# Mutating a nanobody against a C-terminal sorting domain

The target is a secretion system C-terminal sorting domain-containing protein from the Bacteroidota/Chlorobiota group. The site is a face of beta strands and their adjoining loops.

Target sequence: MILTAATEIKKNIKPGFCLEQNDPNPFKKRTIIKINLPHRTRMTVIITNTYGKVIDKMIENTKDAGTYELEFIAEELPFGTYFCHVVADSFCESKEMELTK

Starting nanobody: DVQLVESGGGSVQAGGSLRLSCAASGKSLLILRAGWFRQAPGKEREGVAAGSAFGGKPYYADSVKGRFTVSLDNAENTVYLQMNSLKPEDTALYYCAAGIFTADGYSGGDGFDYWGQGTQVTVSS

Backbone model:
């Protein structure tokens, strides 16, 4: 597994769950995924390819309310389409990400 | 907590069609991959079709290509198998299987970690 992720809590106390589109997108190597949790809950965040194969498990634990910035680093992955998936409490969302170059 | 329940099986004459459904129930889940398997009496279970909701090309066994279509609807947490031009040799117990992602995580690797109990399809000539 050649993928790495970094997590940094930038701020908290926003009213609802949110998964933002990764930025930059398309991306060449690194991209930032932002997620807001309105209350403490277990959160799972994974990256998959178009076949649903799990590429990386970025978060898989209980997190306090807050806004999270996750860095996805795509080392030695084929160019193409990937998905970021989040499940937390009643929130279930996905965002398509495009790896280029 | 997650259960897969198949429906839509039954008896049909050769040349007919059936649509199988497989509903995943449970709180907040995402089906990553799903497939249909079948087992006829006296035979080993075989993979029939598999796919994802993310644009990847679905898989079909050679014996069903062009006749069967797998699809996934994550809004309804349901997997479908449309079966057209049915033949007596399609008679089998059909199982739904899925790799499912929940808030508790995902431990299924690249395979399927949830299985239904099966629905019978009988095709008479």
């Amino acid at each position: 597994m050649i993928l790495t992720a970094a997590t940094e809590i930038k701020k908290n106390i926003k009213p609802g769950f949110c998964l933002e589109q990764n930025d930059p997108n398309p991306f060449k190597k690194r991209t930032i995924i932002k997620i807001n949790l309105p209350h403490r809950t277990r959160m799972t965040v994974i990256i998959t390819n178009t076949y649903g194969k799990v590429i990386d498990k970025m978060i898989e634990n209980t997190k306090d309310a807050g806004t999270y910035e996750l860095e996805f680093i795509a080392e030695e992955l084929p160019f193409g389409t990937y998905f970021c998936h989040v499940v937390a409490d009643s929130f279930c969302e996905s965002k398509e990400m495009e790896l280029t170059k | 907590d997650v259960q897969l329940v198949e429906s839509g099986g039954g008896s049909v004459q050769a040349g007919g069609s059936l649509r199988l459904s497989c509903a995943a129930s449970g709180k907040s889940l995402l089906i990553l991959r799903a497939g249909w398997f079948r087992q006829a009496p006296g035979k080993e279970r075989e993979g029939v079709a598999a796919g994802s909701a993310f644009g990847g090309k679905p898989y079909y066994a050679d014996s069903v290509k062009g006749r069967f279509t797998v699809s996934l609807d994550n809004a309804e947490n349901t997997v479908y198998l449309q079966m057209n031009s049915l033949k007596p040799e399609d008679t089998a117990l059909y199982y739904c299987a899925a790799g499912i992602f929940t808030a508790d995580g995902y431990s299924g690797g690249d395979g399927f970690d949830y299985w239904g109990q099966g629905t019978q399809v009988t095709v008479s000539s």

Numbering runs sequentially along each chain, not by an antibody scheme. Every structure and outcome here is computed; none comes from an experiment.

Initially, the binder's CDR1 and CDR3 lie against target I46, H85 and V87, while CDR2 meets the target's T50–G52 loop. Each variant is built on and compared with the working design, the best so far.

## 1. L32Y + Y106L

Computed binding drops sharply, and no reliable pose emerges. Binder L32 normally rests on target I46, and Y106 on target V54. The bulkier tyrosine may crowd the interface, or the smaller leucine may leave a gap.

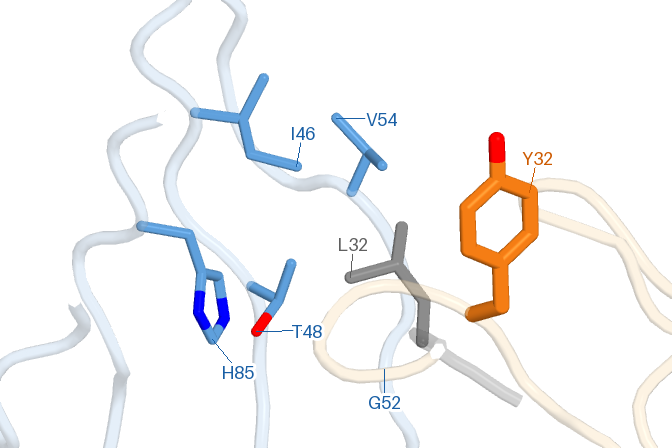
L32Y overlaid on the earlier pose near target I46 and H85, with the old side chain gray, the new one orange and target residues blue. Dashes in these pictures mark polar contacts in a single prediction; some don't hold up in repeat predictions, and the text doesn't count them.

## 2. L29M + G56L + Y106L + D110Y

This set is predicted to weaken binding greatly, leaving the placement uncertain. It adds a side chain where binder G56 hydrogen-bonds to the target T50 backbone, and removes the charge beside target K53. Y106L recurs, but never alone, so its role is unresolved.

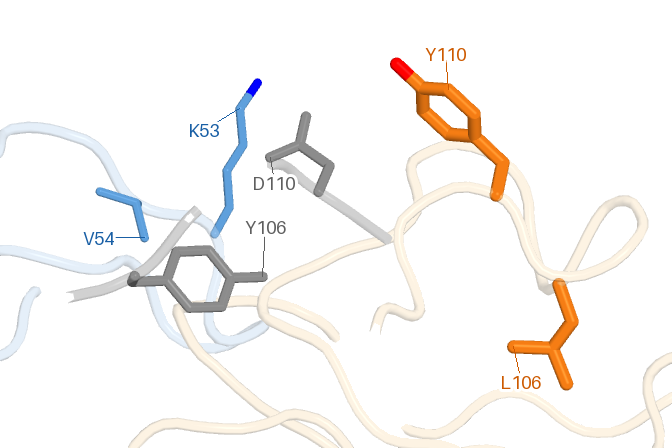
Y106L and D110Y overlaid on the earlier pose, with target K53 and V54.

## 3. G56Q

Computed binding goes down. Glutamine leans on target Y51 but loses glycine's backbone-to-backbone hydrogen bond with target T50. Glycine may allow a close approach or backbone shape that other residues cannot.

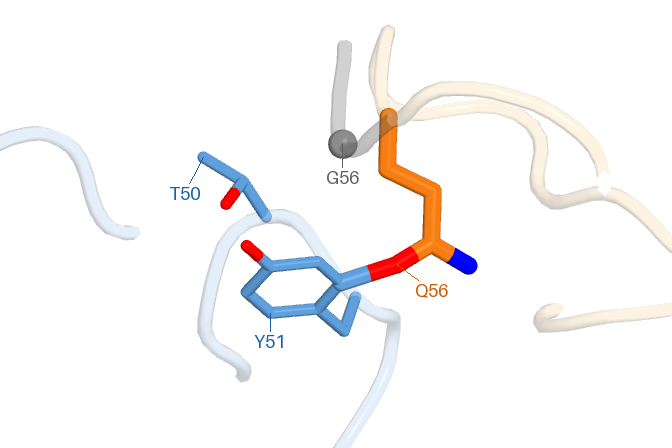
G56Q beside target T50 and Y51.

## 4. R33E + G56E

The pair is predicted to weaken binding. Binder E33 gives up arginine's hydrogen bond to the target G52 backbone. E56 bonds to target T50 and touches Y51, but the backbone pairing is gone. Either loss could matter.

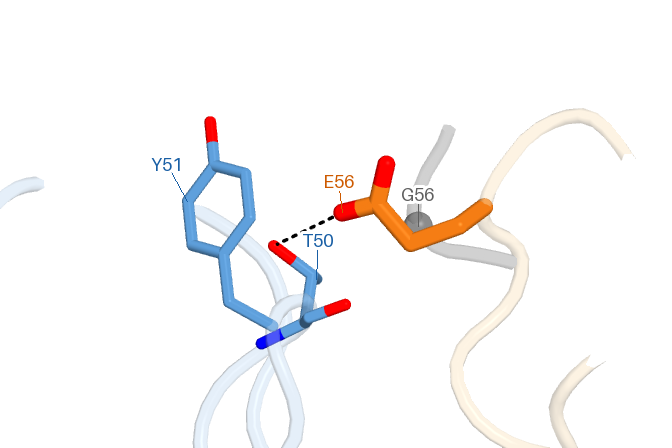
G56E with target T50 and Y51.

## 5. S28D + L29P + R33L + G55H

Computed binding falls steeply, with no dependable pose. Binder S28 and R33 had hydrogen-bonded to the backbones of target D89 and G52. Leucine's side chain cannot do that, and the new aspartate may be repelled by D89, though neither mutation is isolated.

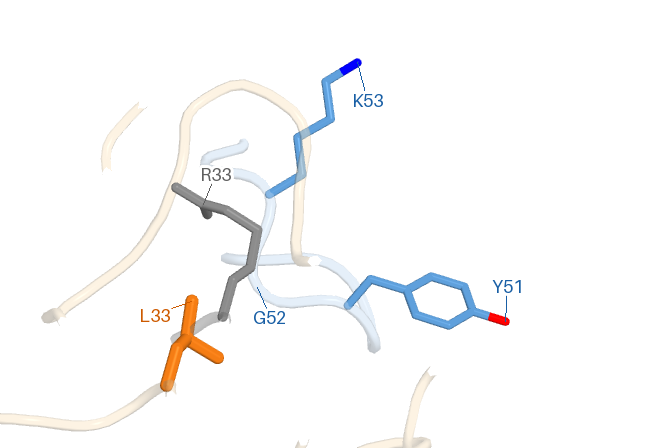
R33L near target Y51, G52 and K53.

## 6. R33K

Predicted binding is essentially unchanged. Lysine only grazes target Y51 and G52, so arginine's hydrogen bond appears dispensable. The working design keeps R33.

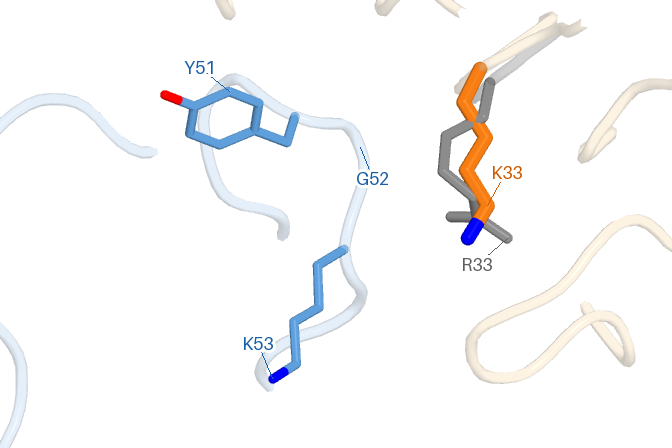
R33K alongside target Y51, G52 and K53.

## 7. S107G

Computed binding holds level. Binder S107 only brushes target K57, and glycine makes no lasting contact, suggesting a peripheral position. The mutation is not kept.

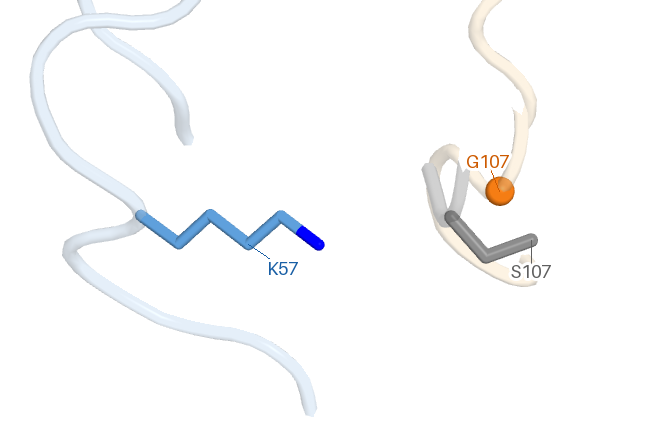
S107G next to target K57.

## 8. L32R

This makes little difference to predicted binding, and L32 stays. Arginine trades contact with target I46 for V54, and bonds to the target G52 backbone as binder R33 lets go. CDR3 gains backbone bonds to target T44 but loses one to target K57, so the exchanges may cancel.

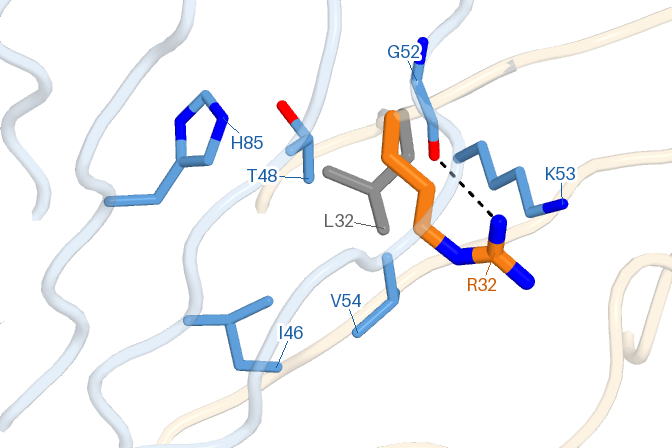
L32R among target I46, G52 and V54.

## 9. L32P + G56M + D104N + D110G

Computed binding goes down heavily, and the pose becomes unreliable. Proline could distort CDR1, methionine replaces the glycine paired with target T50, and acidic groups near target R42 and K53 disappear. These effects cannot be separated.

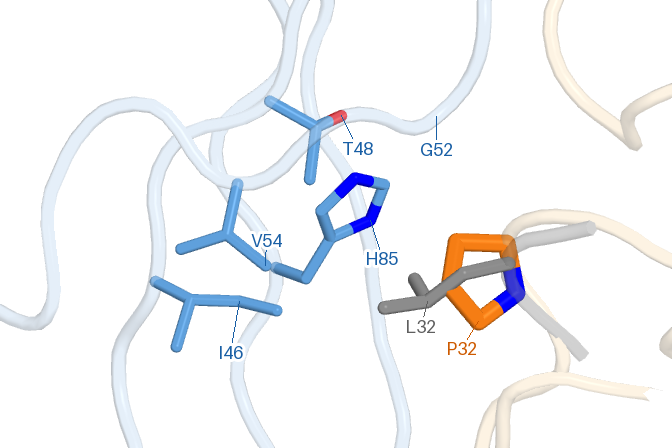
L32P near target I46, T48 and H85.

## 10. F101P + G105N

These mutations are predicted to weaken binding severely, without a convincing pose. Binder F101 spans target T44, I46, H85 and V87. Proline probably cannot cover that patch, although asparagine could also disturb the loop near target T44.

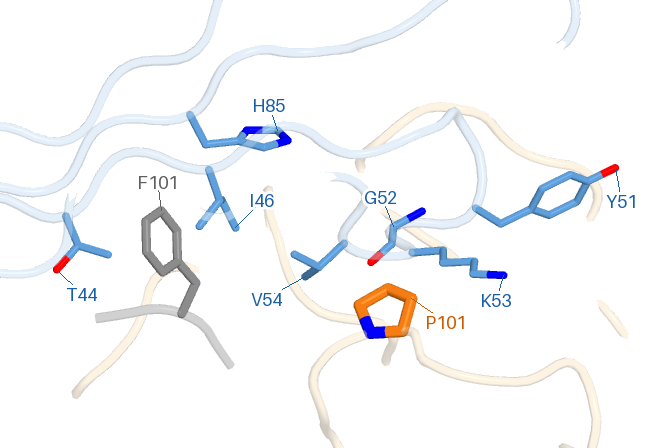
F101P overlaid on the earlier pose, with target T44, I46 and H85.

## 11. S52T

Computed binding hardly moves, so the binder keeps S52. Threonine also has a small hydroxyl-bearing side chain, and preserves both the hydrogen bond to the target T50 backbone and contact with Y51.

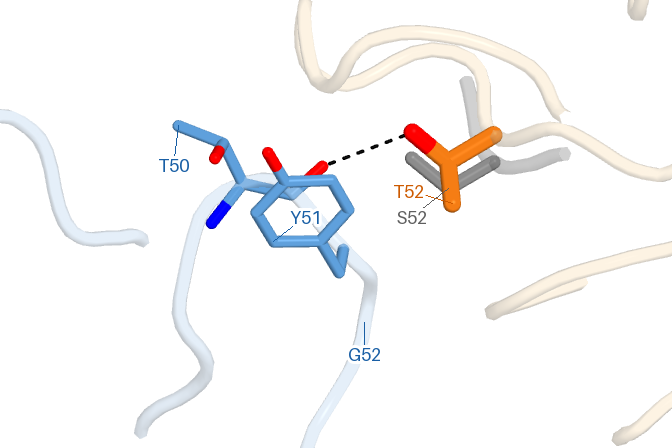
S52T beside target T50, Y51 and G52.

## 12. S52W

Tryptophan is predicted to weaken binding. It still touches target Y51 but loses the bond to T50. Binder L32 and F54 also lose contact with target I46 and G52, respectively, suggesting that the large ring displaces its neighbors in this background.

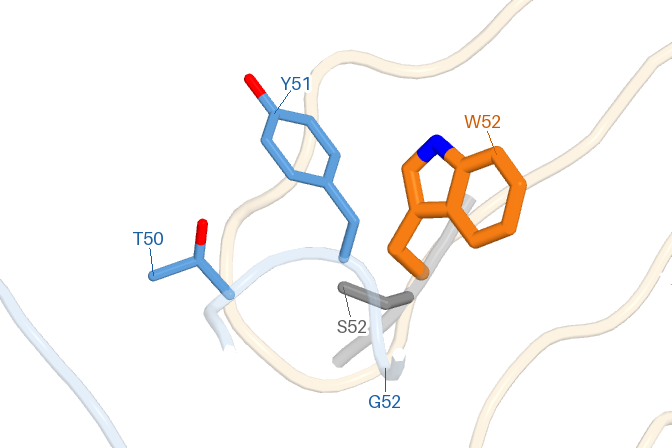
S52W with target T50, Y51 and G52.

## 13. L30I

Computed binding goes up, and I30 enters the working design. The side chain shifts from target H85 to V87 while keeping C92. Binder L32 now reaches target H85, and F101 adds target V86. Branching nearer the backbone seems to improve hydrophobic packing enough to outweigh lost CDR3 bonds to target R42 and E60.

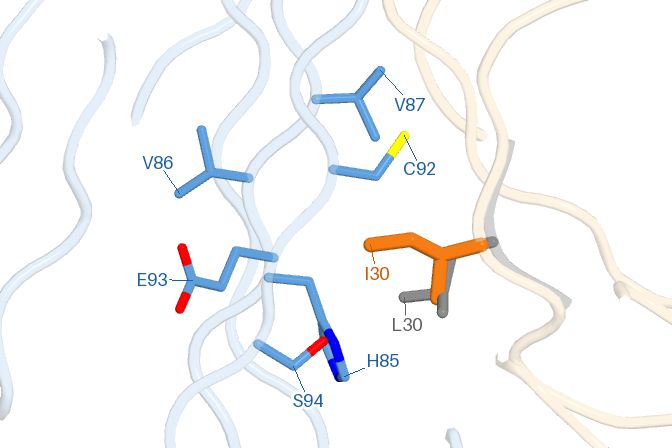
L30I near target H85, V87 and C92.

## 14. S28P + R33M + S52W + K57T

The combination is predicted to strengthen binding, and all four are carried forward. Binder P28 rests on target D89 and S90 without serine's hydrogen bond, and M33 drops the bond to target G52. Binder W52 and T57 both hydrogen-bond with target Y51. S52W was unfavorable alone, so its new surroundings may accommodate it, or the other mutations may compensate.

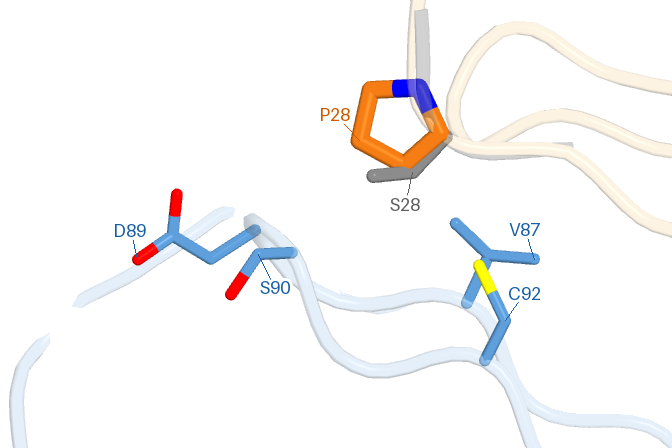
S28P by target D89 and S90.

## 15. G56D

Computed binding plunges, and no trustworthy pose remains. As with G56Q, a lone substitution of the glycine paired with target T50 is costly, which supports a need for close backbone approach.

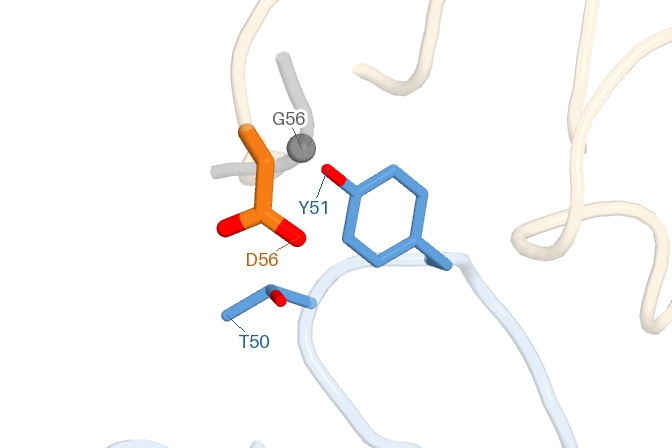
G56D overlaid on the earlier pose, beside target T50 and Y51.

## 16. L32F + T57Y + F101Y + Y106R

Predicted binding is far weaker, with the placement unresolved. Binder positions 32 and 101 both grow beside target H85, a tyrosine arrives by target Y51, and a charge replaces the ring on target I46 and V54. Crowding or lost hydrophobic contact could be responsible.

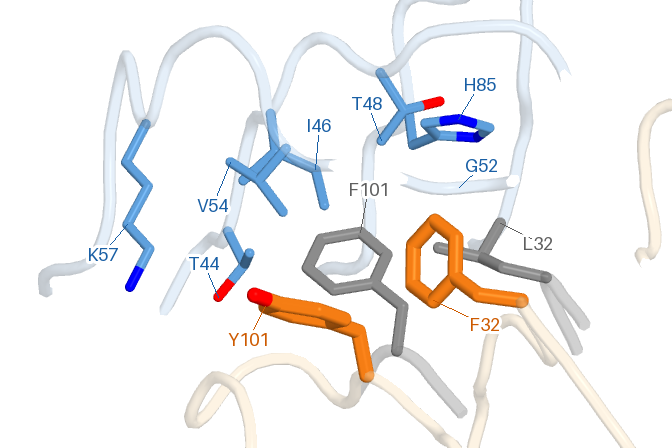
F101Y and L32F around target I46, T48 and H85.

## 17. L29S + I30Y + T102L + A103T

Computed binding declines drastically, with no credible pose. Tyrosine may be too large for binder I30's place on target V87 and C92. Changes at 102 and 103 could also upset CDR3's backbone bonds to target R42 and T44.

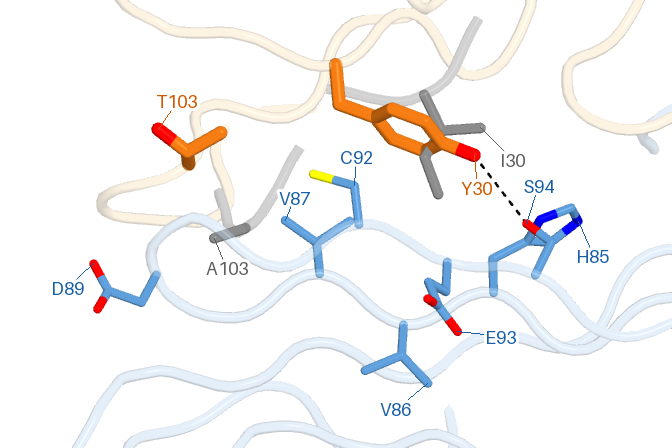
I30Y and A103T with target V87, D89 and C92.

## 18. W52S + F101M

This pair is predicted to strengthen binding, and both join the working design. Binder S52 regains its bond to the target T50 backbone, and F54 returns to target T50, though the bonds to target Y51 go. M101 touches the same target residues as phenylalanine, perhaps fitting them better through flexibility. Neither mutation can be credited alone.

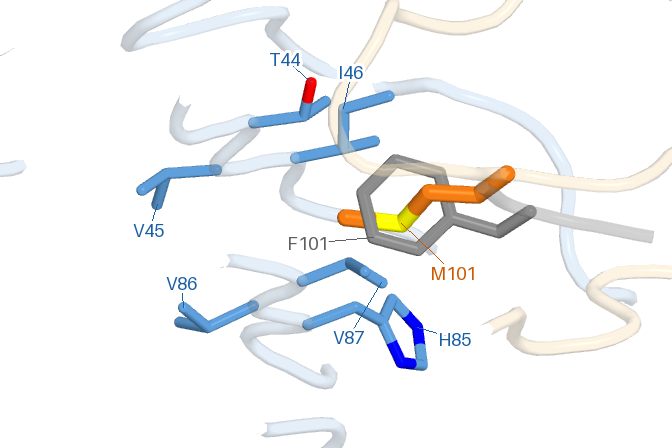
F101M against target T44, I46, H85 and V87.

## 19. G56S + D110T

Computed binding goes down. Serine bonds to the target T50 backbone, but glycine's backbone-to-backbone pairing is lost. Threonine gives up a marginal contact with target K53. Earlier variants make position 56 the likelier cause.

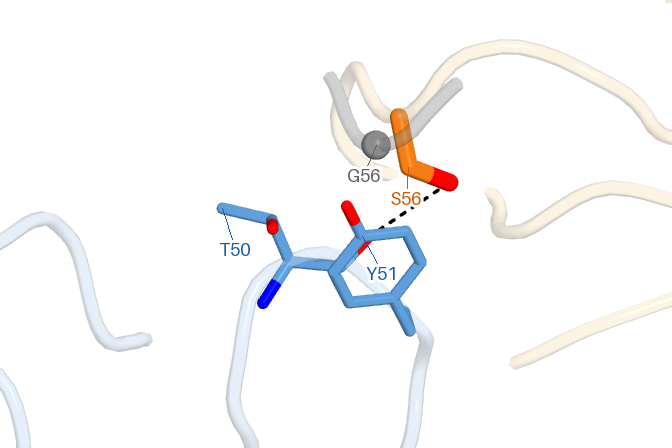
G56S next to target T50 and Y51.

## What the target wants

Variant 18 is the best overall, carrying S28P + L30I + R33M + K57T + F101M. It has a confidently modelled interface and much stronger predicted binding than the start.

Final nanobody: DVQLVESGGGSVQAGGSLRLSCAASGKPLIILMAGWFRQAPGKEREGVAAGSAFGGTPYYADSVKGRFTVSLDNAENTVYLQMNSLKPEDTALYYCAAGIMTADGYSGGDGFDYWGQGTQVTVSS

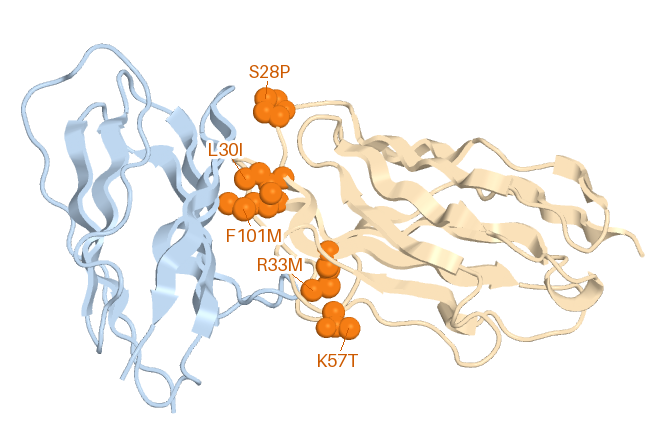
The final complex, with the target pale blue, the binder pale orange and side chains differing from the start as orange spheres.

The predictions favor moderately sized hydrophobic side chains on the strands: binder I30 on target V87 and C92, L32 on target T48 and H85, and M101 across target T44, I46 and H85–V87. Aromatic binder residues flank them, with F54 on target F83 and H85, and Y106 on target I46 and V54.

At the target's T50 loop, they favor glycine at binder position 56 and a small hydroxyl residue at 52. In the final model, binder residues 102, 103 and 105 form backbone bonds with target T44, and D104 makes a salt bridge with target R42. Binder positions 33 and 107 look more forgiving.

The clearest thing to avoid is replacing binder G56. Larger rings at 30 or 32, proline at 32 or 101, and removal of Y106 also accompany much weaker predicted binding, though only in combination with other mutations.